Antibody Fv design against a Mycena Y3-like protein

The target is the glycan binding protein Y3-like domain-containing protein from Mycena.

Target sequence: MLSRGRLPLSVFLIAITTPCFAQLEITCFLGGPSGDCADFAPTFCSSIASLSISAGDTVAHCFNGPSAGSSCQFTAVNTLTSSAVPNTINCESALFTVADECTSGGGGQTTGSNFKYWMDPNAIACGSPNGI

Starting Fv, numbered sequentially along each chain: VH: DVQLQESGPSLVKPSQTLSLTCSVTGDSITNNRRSWIRKFPGNRLEYMGYVDYDGSTYYNPSLKSRISITRDTSKNQYYLDLNSVTTEDTATYYCANGNLKYWGQGTLVTVSA VL: DIVLTQSPATLSVTPGNSVSLSCRASQSVNINLHWYQQKSHESPRLLIKYASRRVSGIPSRFRGRGRGTRFRLSINSVETEDFGMYFCQQSFDFPYTFGGGTKLEIK

Backbone model:
């Protein structure tokens, strides 16, 4: 074992701990219309930033566009057992990640945070018969 | 990999129509918003307009009466027509996708008598 | 139209130093503000979208921040490959508009 002292250098690389930071869980819709709803996300997140939302409740906004006759539906769901106010940074991060990773929309939530945020492109305008 | 390439004349006379083609490879042109942007001498950029997923068009109001953006899905190409050009339309013209991540190489168009 | 004003027009820097570029909007664009780099004879390259969100493949020395009317692009420890033009662009209200640019050049 002439190189026994050289193995401890490899052990130091194992000592690097994973940073403890919040993870973002993404769920993509598996079907439905594609669309680019990302430009609406900042307005949605700002519009709900001061709202205290009851446990299990939702807030939703629909934006017409970006194409004529299309729409983008946004939803924030309080996943906790108490009232909470949405965190704007978490809202934006979740929805932009959905826009980057999900061609037909989806949902995102920072692990351990209060809200799940949904983005749903539709081929029909806001207020359609499907009860948005 | 998505690639965009502009083609068309490099010289256009005043009062004529400037016509450019953007050829798209690696993606269908109906899968994204398709844009035209131009850069004037002196580094001023102008967003000219776009054709959306469904073929609807949106034009910069400064160009509304002169600009037309069309597409041919069978050729995977989209087009810029700019009518009644003047020397002030001399610029490098770019095609790009809707989030402006993918750009063509740009084509210089000079408007001169 | 929303006017974006970039300053300074030219920024001379020695590689290794850090810089900050400014973009000011004539009215709020929330975070619908994006940053591009354009080197000579190249097309614009998207660096930062939505004020602070780095595009995949962009080095971490590029950082964006801001909301509303005031935005900054920081480049920590400028490298020789970073010299060129930098533009901001808003996607809050159509027509979308660009700033006049900042030239980053070697000192």
């Amino acid at each position: 074992m002439l190189s026994r002292g050289r193995l401890p250098l490899s052990v130091f690389l194992i000592a690097i701990t994973t940073p403890c930071f919040a993870q973002l869980e993404i769920t993509c819709f598996l079907g439905g219309p594609s669309g680019d709803c990302a430009d609406f996300a900042p307005t949605f997140c700002s519009s709900i930033a001061s709202l205290s939302i009851s446990a299990g409740d939702t807030v939703a906004h629909c934006f017409n566009g970006p194409s004529a006759g299309s729409s983008c539906q946004f939803t924030a769901v309080n996943t906790l057992t108490s009232s909470a106010v949405p965190n704007t940074i978490n809202c934006e991060s979740a929805l932009f990640t959905v826009a980057d990773e999900c061609t037909s929309g989806g949902g995102g939530q920072t692990t351990g945070s209060n809200f799940k945020y949904w983005m749903d492109p539709n081929a029909i305008a806001c207020g359609s018969p499907n009860g948005i | 990999d998505v690639q965009l390439q502009e083609s068309g004349p490099s010289l256009v006379k005043p009062s004529q129509t400037l016509s450019l083609t953007c050829s798209v490879t690696g993606d269908s042109i109906t899968n994204n918003r398709r844009s035209w942007i131009r850069k004037f001498p002196g580094n001023r950029l102008e967003y000219m307009g776009y054709v959306d997923y469904d073929g609807s068009t949106y034009y910069n109001p400064s160009l509304k009466s002169r600009i037309s953006i069309t597409r041919d899905t069978s050729k995977n190409q989209y087009y810029l027509d700019l009518n009644s050009v003047t020397t002030e339309d001399t610029a490098t013209y770019y095609c790009a996708n809707g989030n402006l991540k993918y750009w063509g190489q740009g084509t210089l168009v000079t408007v001169s008598a | 139209d929303i006017v974006l004003t970039q300053s300074p027009a030219t920024l001379s820097v020695t590689p290794g130093n850090s810089v900050s570029l400014s973009c000011r909007a004539s009215q709020s664009v929330n975070i619908n503000l994006h940053w591009y780099q354009q080197k000579s004879h190249e097309s614009p390259r998207l660096l930062i979208k939505y004020a602070s969100r780095r595009v995949s493949g962009i080095p971490s020395r590029f950082r964006g921040r801001g909301r509303g009317t005031r935005f900054r692009l920081s480049i920590n420890s400028v490298e020789t490959e970073d010299f060129g033009m930098y533009f901001c662009q808003q996607s809050f209200d159509f027509p979308y508009t660009f700033g006049g640019g900042t030239k980053l050049e070697i000192k």

All structures and binding outcomes here are computed predictions, untested by experiment.

Trial 1. The replacements are heavy-chain D52N + light-chain R53I. Heavy-chain D52 hydrogen-bonds to target S67, while light-chain R53 lies against target F96, hydrogen-bonds to T97 and forms a salt bridge with D100. Carrying both, the binder is predicted to be far weaker than the starting design, which remains the running best. The variant cannot be placed reliably on the target, and either replacement could be responsible.

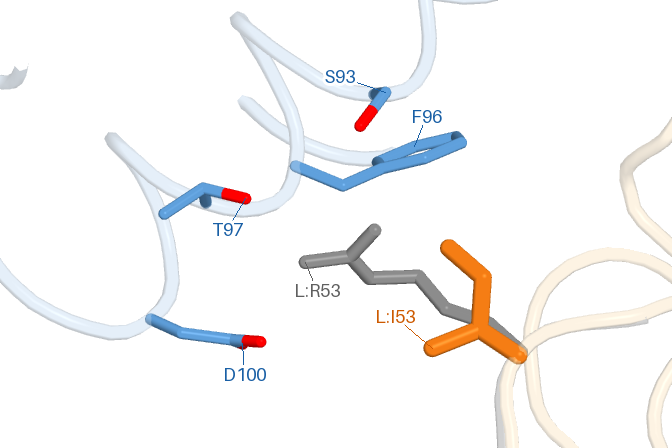
Light-chain R53I is overlaid on the earlier pose, with the old side chain gray, the new one orange and target S93, F96, T97 and D100 blue. Dashes in these pictures mark polar contacts in a single prediction; a bond that most other predictions lack is treated as absent in the text.

Trial 2. Light-chain N30Y + R53Q changes the same arginine, along with an asparagine that rests on target P42 and hydrogen-bonds to its backbone and to S46. Modelled with the target, this variant seems a much weaker binder and is dropped. No dependable pose emerges. Tyrosine may be too bulky for the asparagine's place, but its effect cannot be separated from the glutamine's.

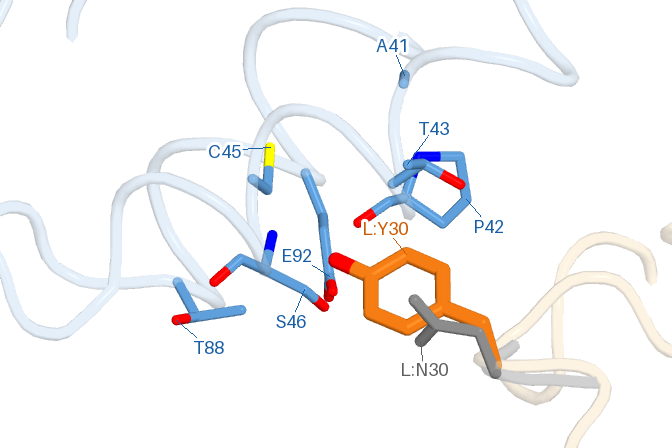
Light-chain N30Y is overlaid on the earlier pose near target P42, T43 and S46.

Trial 3. Light-chain Y50A replaces a tyrosine that sits against target A38, D39, P42 and F96 and hydrogen-bonds to both the side chain and backbone of D39. The prediction for Y50A is strongly affinity-reducing, so the starting design stays. The binding position becomes uncertain, probably because a methyl group can neither cover this helical surface nor supply the hydrogen bonds.

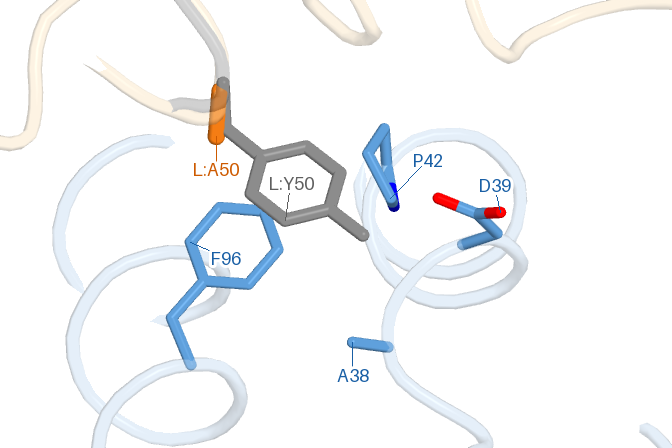
Light-chain Y50A is overlaid on the earlier pose beside target A38, D39, P42 and F96.

Trial 4. Heavy-chain D54E lengthens an acidic CDR-H2 side chain that only grazes target S67 and A68. Carrying D54E, the binder is predicted to be stronger and becomes the running best. The glutamate makes no lasting target contact, but heavy-chain R33 gains a salt bridge with target D36. The benefit may therefore be indirect, through a small adjustment of the heavy-chain loops.

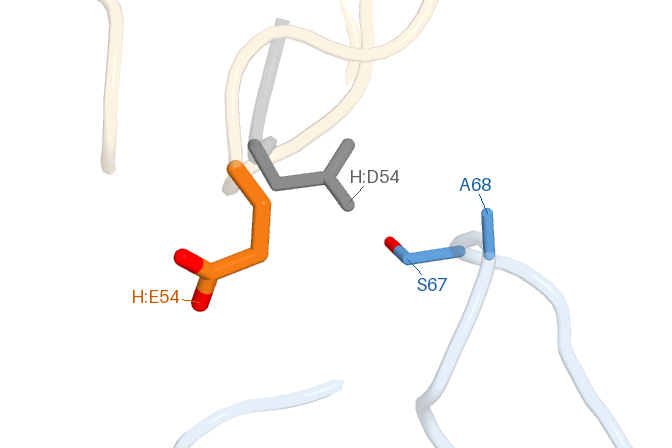
Heavy-chain D54E is shown with target S67 and A68.

Trial 5. Light-chain S91N replaces a CDR-L3 serine that hydrogen-bonds to target D39. In the modelled complex, the variant appears to bind far more weakly, and serine is retained. Its contacts cannot be assigned with confidence. Asparagine can also donate hydrogen bonds, so its extra size or different geometry is the likely problem.

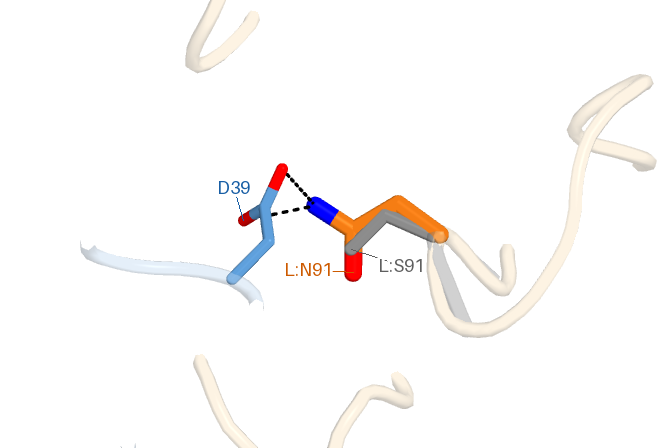
Light-chain S91N is shown with target D39.

Trial 6. Heavy-chain R33H changes the CDR-H1 arginine now paired with target D36. R33H is computed to be sharply affinity-reducing and is not kept. The model finds no convincing placement. Histidine is shorter and mostly uncharged at neutral pH, so it probably cannot maintain the salt bridge.

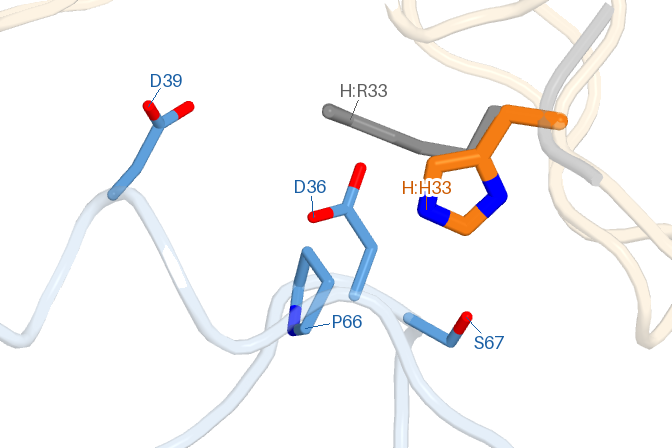
Heavy-chain R33H is overlaid on the earlier pose near target D36, D39, P66 and S67.

Trial 7. Light-chain Y50P + R53D alters CDR-L2, where the tyrosine contacts target A38, D39 and F96 and the arginine contacts target F96 and D100. With this pair, the binder is expected to be far weaker than the running best, which stands. No trustworthy pose results. Proline may distort the loop and aspartate may repel target D100, though losing the tyrosine could be enough alone.

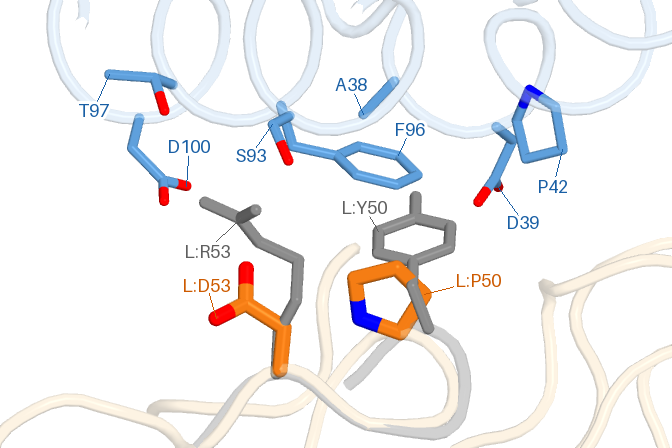
Light-chain Y50P + R53D is overlaid on the earlier pose beside target D39, P42, F96 and D100.

Trial 8. Heavy-chain R33G removes the side chain that forms the salt bridge to target D36. The modelled variant seems a much weaker binder, so arginine stays. Its position on the target is unresolved. Glycine and histidine fare alike despite their different sizes, suggesting that arginine's charge and reach matter here.

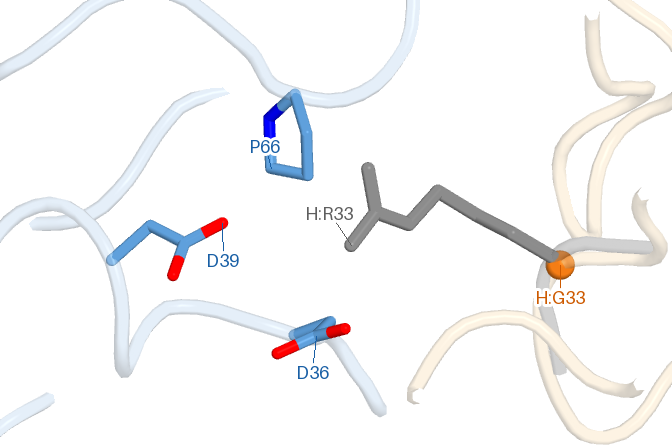
Heavy-chain R33G is overlaid on the earlier pose near target D36, D39 and P66.

Trial 9. Heavy-chain S56G replaces a CDR-H2 serine in marginal contact with target A68. The prediction for S56G is roughly affinity-neutral, leaving the running best unchanged. Glycine has no persistent target contact. Elsewhere, heavy-chain Y53 gains packing against target S34, and light-chain R53 loses its salt bridge to target D100. These changes may offset each other, or both may be minor.

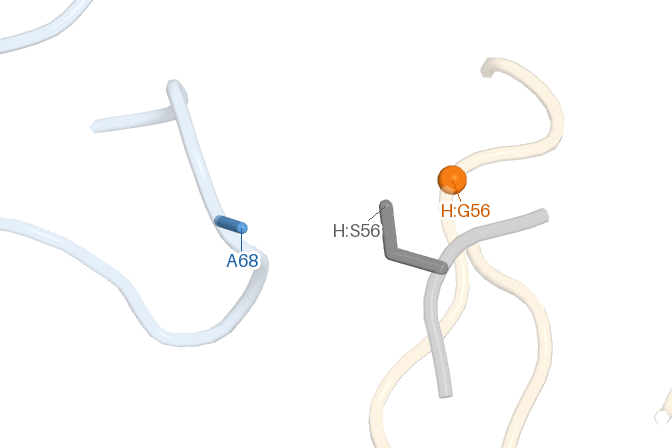
Heavy-chain S56G is shown with target A68.

Trial 10. Light-chain Y50F + S91D changes residues that both hydrogen-bond to target D39. Carrying them, the binder is predicted to be far weaker, and neither is kept. There is no reliable structure to inspect. Phenylalanine lacks the tyrosine hydroxyl, and aspartate would bring a negative charge close to target D39, so either could account for the loss.

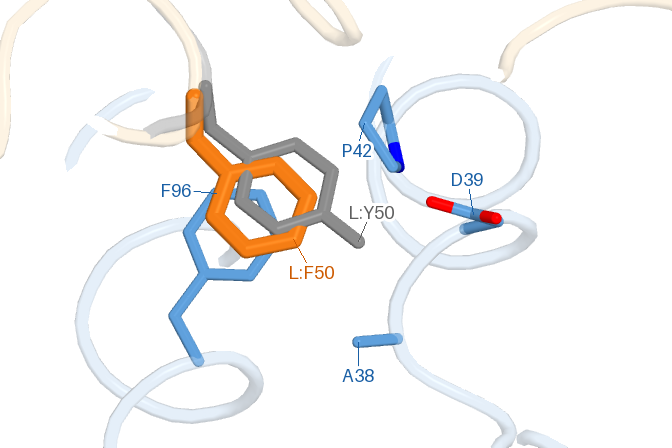
Light-chain Y50F is overlaid on the earlier pose beside target A38, D39, P42 and F96.

Trial 11. Light-chain N32R replaces a CDR-L1 asparagine that hydrogen-bonds to the backbone of target D39. Modelled in complex, the variant looks like a far weaker binder and is set aside. It settles into no clear pose. Although the nearby target surface is acidic, arginine is probably too long for this close backbone contact.

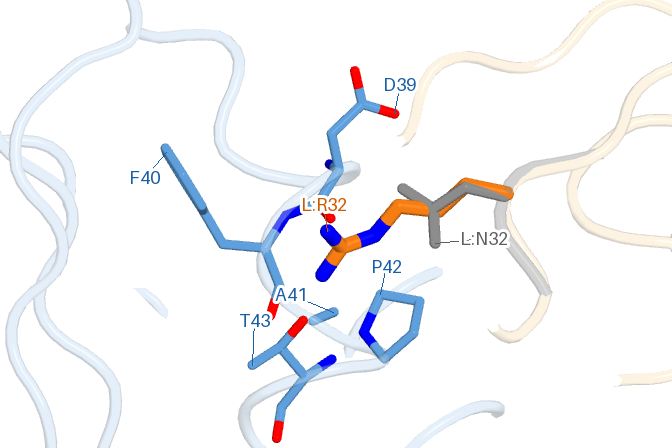
Light-chain N32R is overlaid on the earlier pose near target D39, F40, P42 and T43.

Trial 12. Heavy-chain S56Y + Y58T changes the serine that brushes target A68 and a tyrosine that lies against A68 and hydrogen-bonds to its backbone. The pair is computed to be affinity-enhancing and joins heavy-chain D54E in the running best. Both new residues only skim target S67 and A68, with the threonine also near P66. Heavy-chain R33 and Y53 gain packing against target D36 and S34 respectively, while light-chain R53 loses its salt bridge to target D100. The heavy chain may sit more snugly, but the new side chains' own contacts do not explain the gain, and neither can be credited alone.

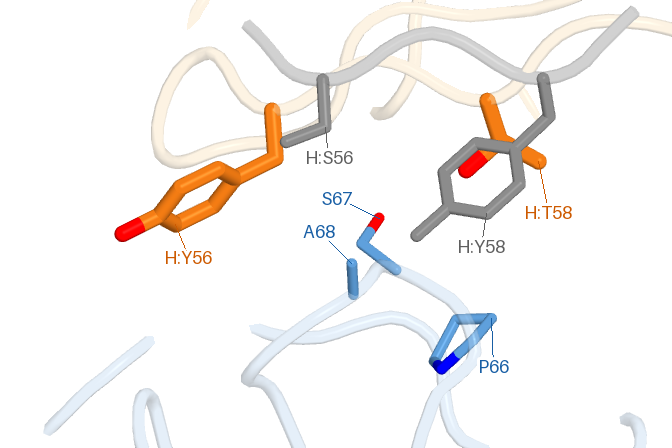
Heavy-chain S56Y + Y58T is shown with target P66, S67 and A68.

Trial 13. Light-chain N30V replaces the asparagine hydrogen-bonded to target S46 and the P42 backbone. With valine here, the binder is expected to be much weaker than the running best, which is retained. The pose shifts, leaving the valine in faint contact with target S93. Its nonpolar side chain cannot make hydrogen bonds, which suggests that the asparagine's bonds help hold the binder in position.

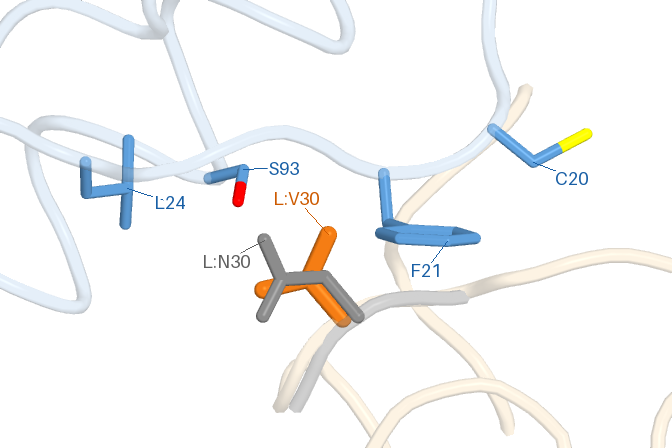
Light-chain N30V is shown near target C20, F21, L24 and S93, with the earlier binder overlaid on the variant's pose.

Trial 14. Light-chain N30L + Y50F changes the same asparagine at target P42 and S46, plus the tyrosine bonded to target D39. As modelled, the variant seems a far weaker binder and is discarded. Its placement is too uncertain to read contacts from. Both replacements keep similar bulk while removing hydrogen-bonding groups, a plausible cause, though their shares are unknown.

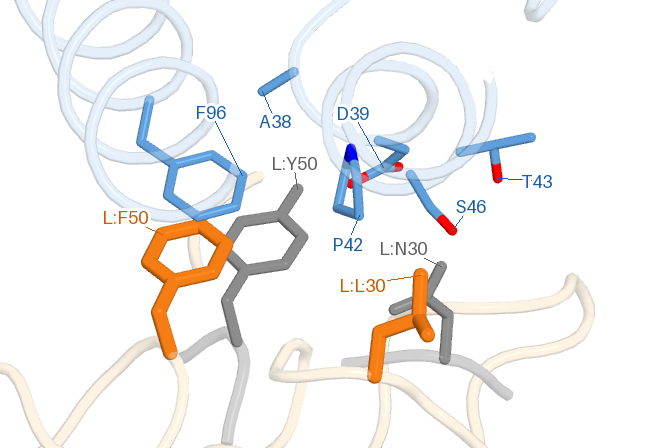
Light-chain N30L + Y50F is shown with target D39, P42, S46 and F96.

The overall best design carries heavy-chain D54E + S56Y + Y58T with the original light chain. It is predicted to bind far better than the starting design, with moderate confidence in the modelled interface.

Final sequence: VH: DVQLQESGPSLVKPSQTLSLTCSVTGDSITNNRRSWIRKFPGNRLEYMGYVDYEGYTTYNPSLKSRISITRDTSKNQYYLDLNSVTTEDTATYYCANGNLKYWGQGTLVTVSA VL: DIVLTQSPATLSVTPGNSVSLSCRASQSVNINLHWYQQKSHESPRLLIKYASRRVSGIPSRFRGRGRGTRFRLSINSVETEDFGMYFCQQSFDFPYTFGGGTKLEIK

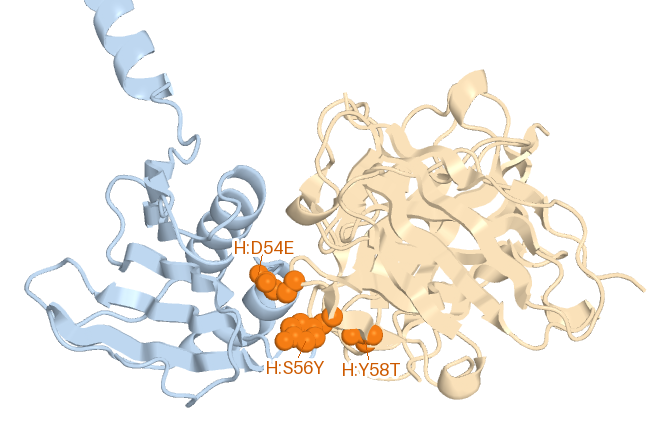
The whole final complex shows the target in pale blue, the binder in pale orange and the side chains that differ from the start as orange spheres.

Against this target, the predictions favor a light chain that makes closely fitted hydrogen bonds along the helix bearing target D39, P42 and S46. That means asparagines at light-chain 30 and 32, tyrosine at 50 and a small serine at 91. Around them, light-chain I31 and R53 cover target F96, while light-chain K49 and R67 pair with target D100 and E92, although these positions are not tested individually.

On the heavy chain, the predictions favor a long, positive R33 facing target D36. Heavy-chain Y53 covers target S34 to D36, and heavy-chain Y50 and D52 hydrogen-bond to the target loop at P66 and S67. The room for change lies at heavy-chain 54, 56 and 58, where glutamate and the tyrosine and threonine pair seem to help indirectly. The predictions argue against shortening heavy-chain R33, stripping hydrogen-bonding groups from the light-chain contacts, or crowding target D39 with larger or acidic side chains.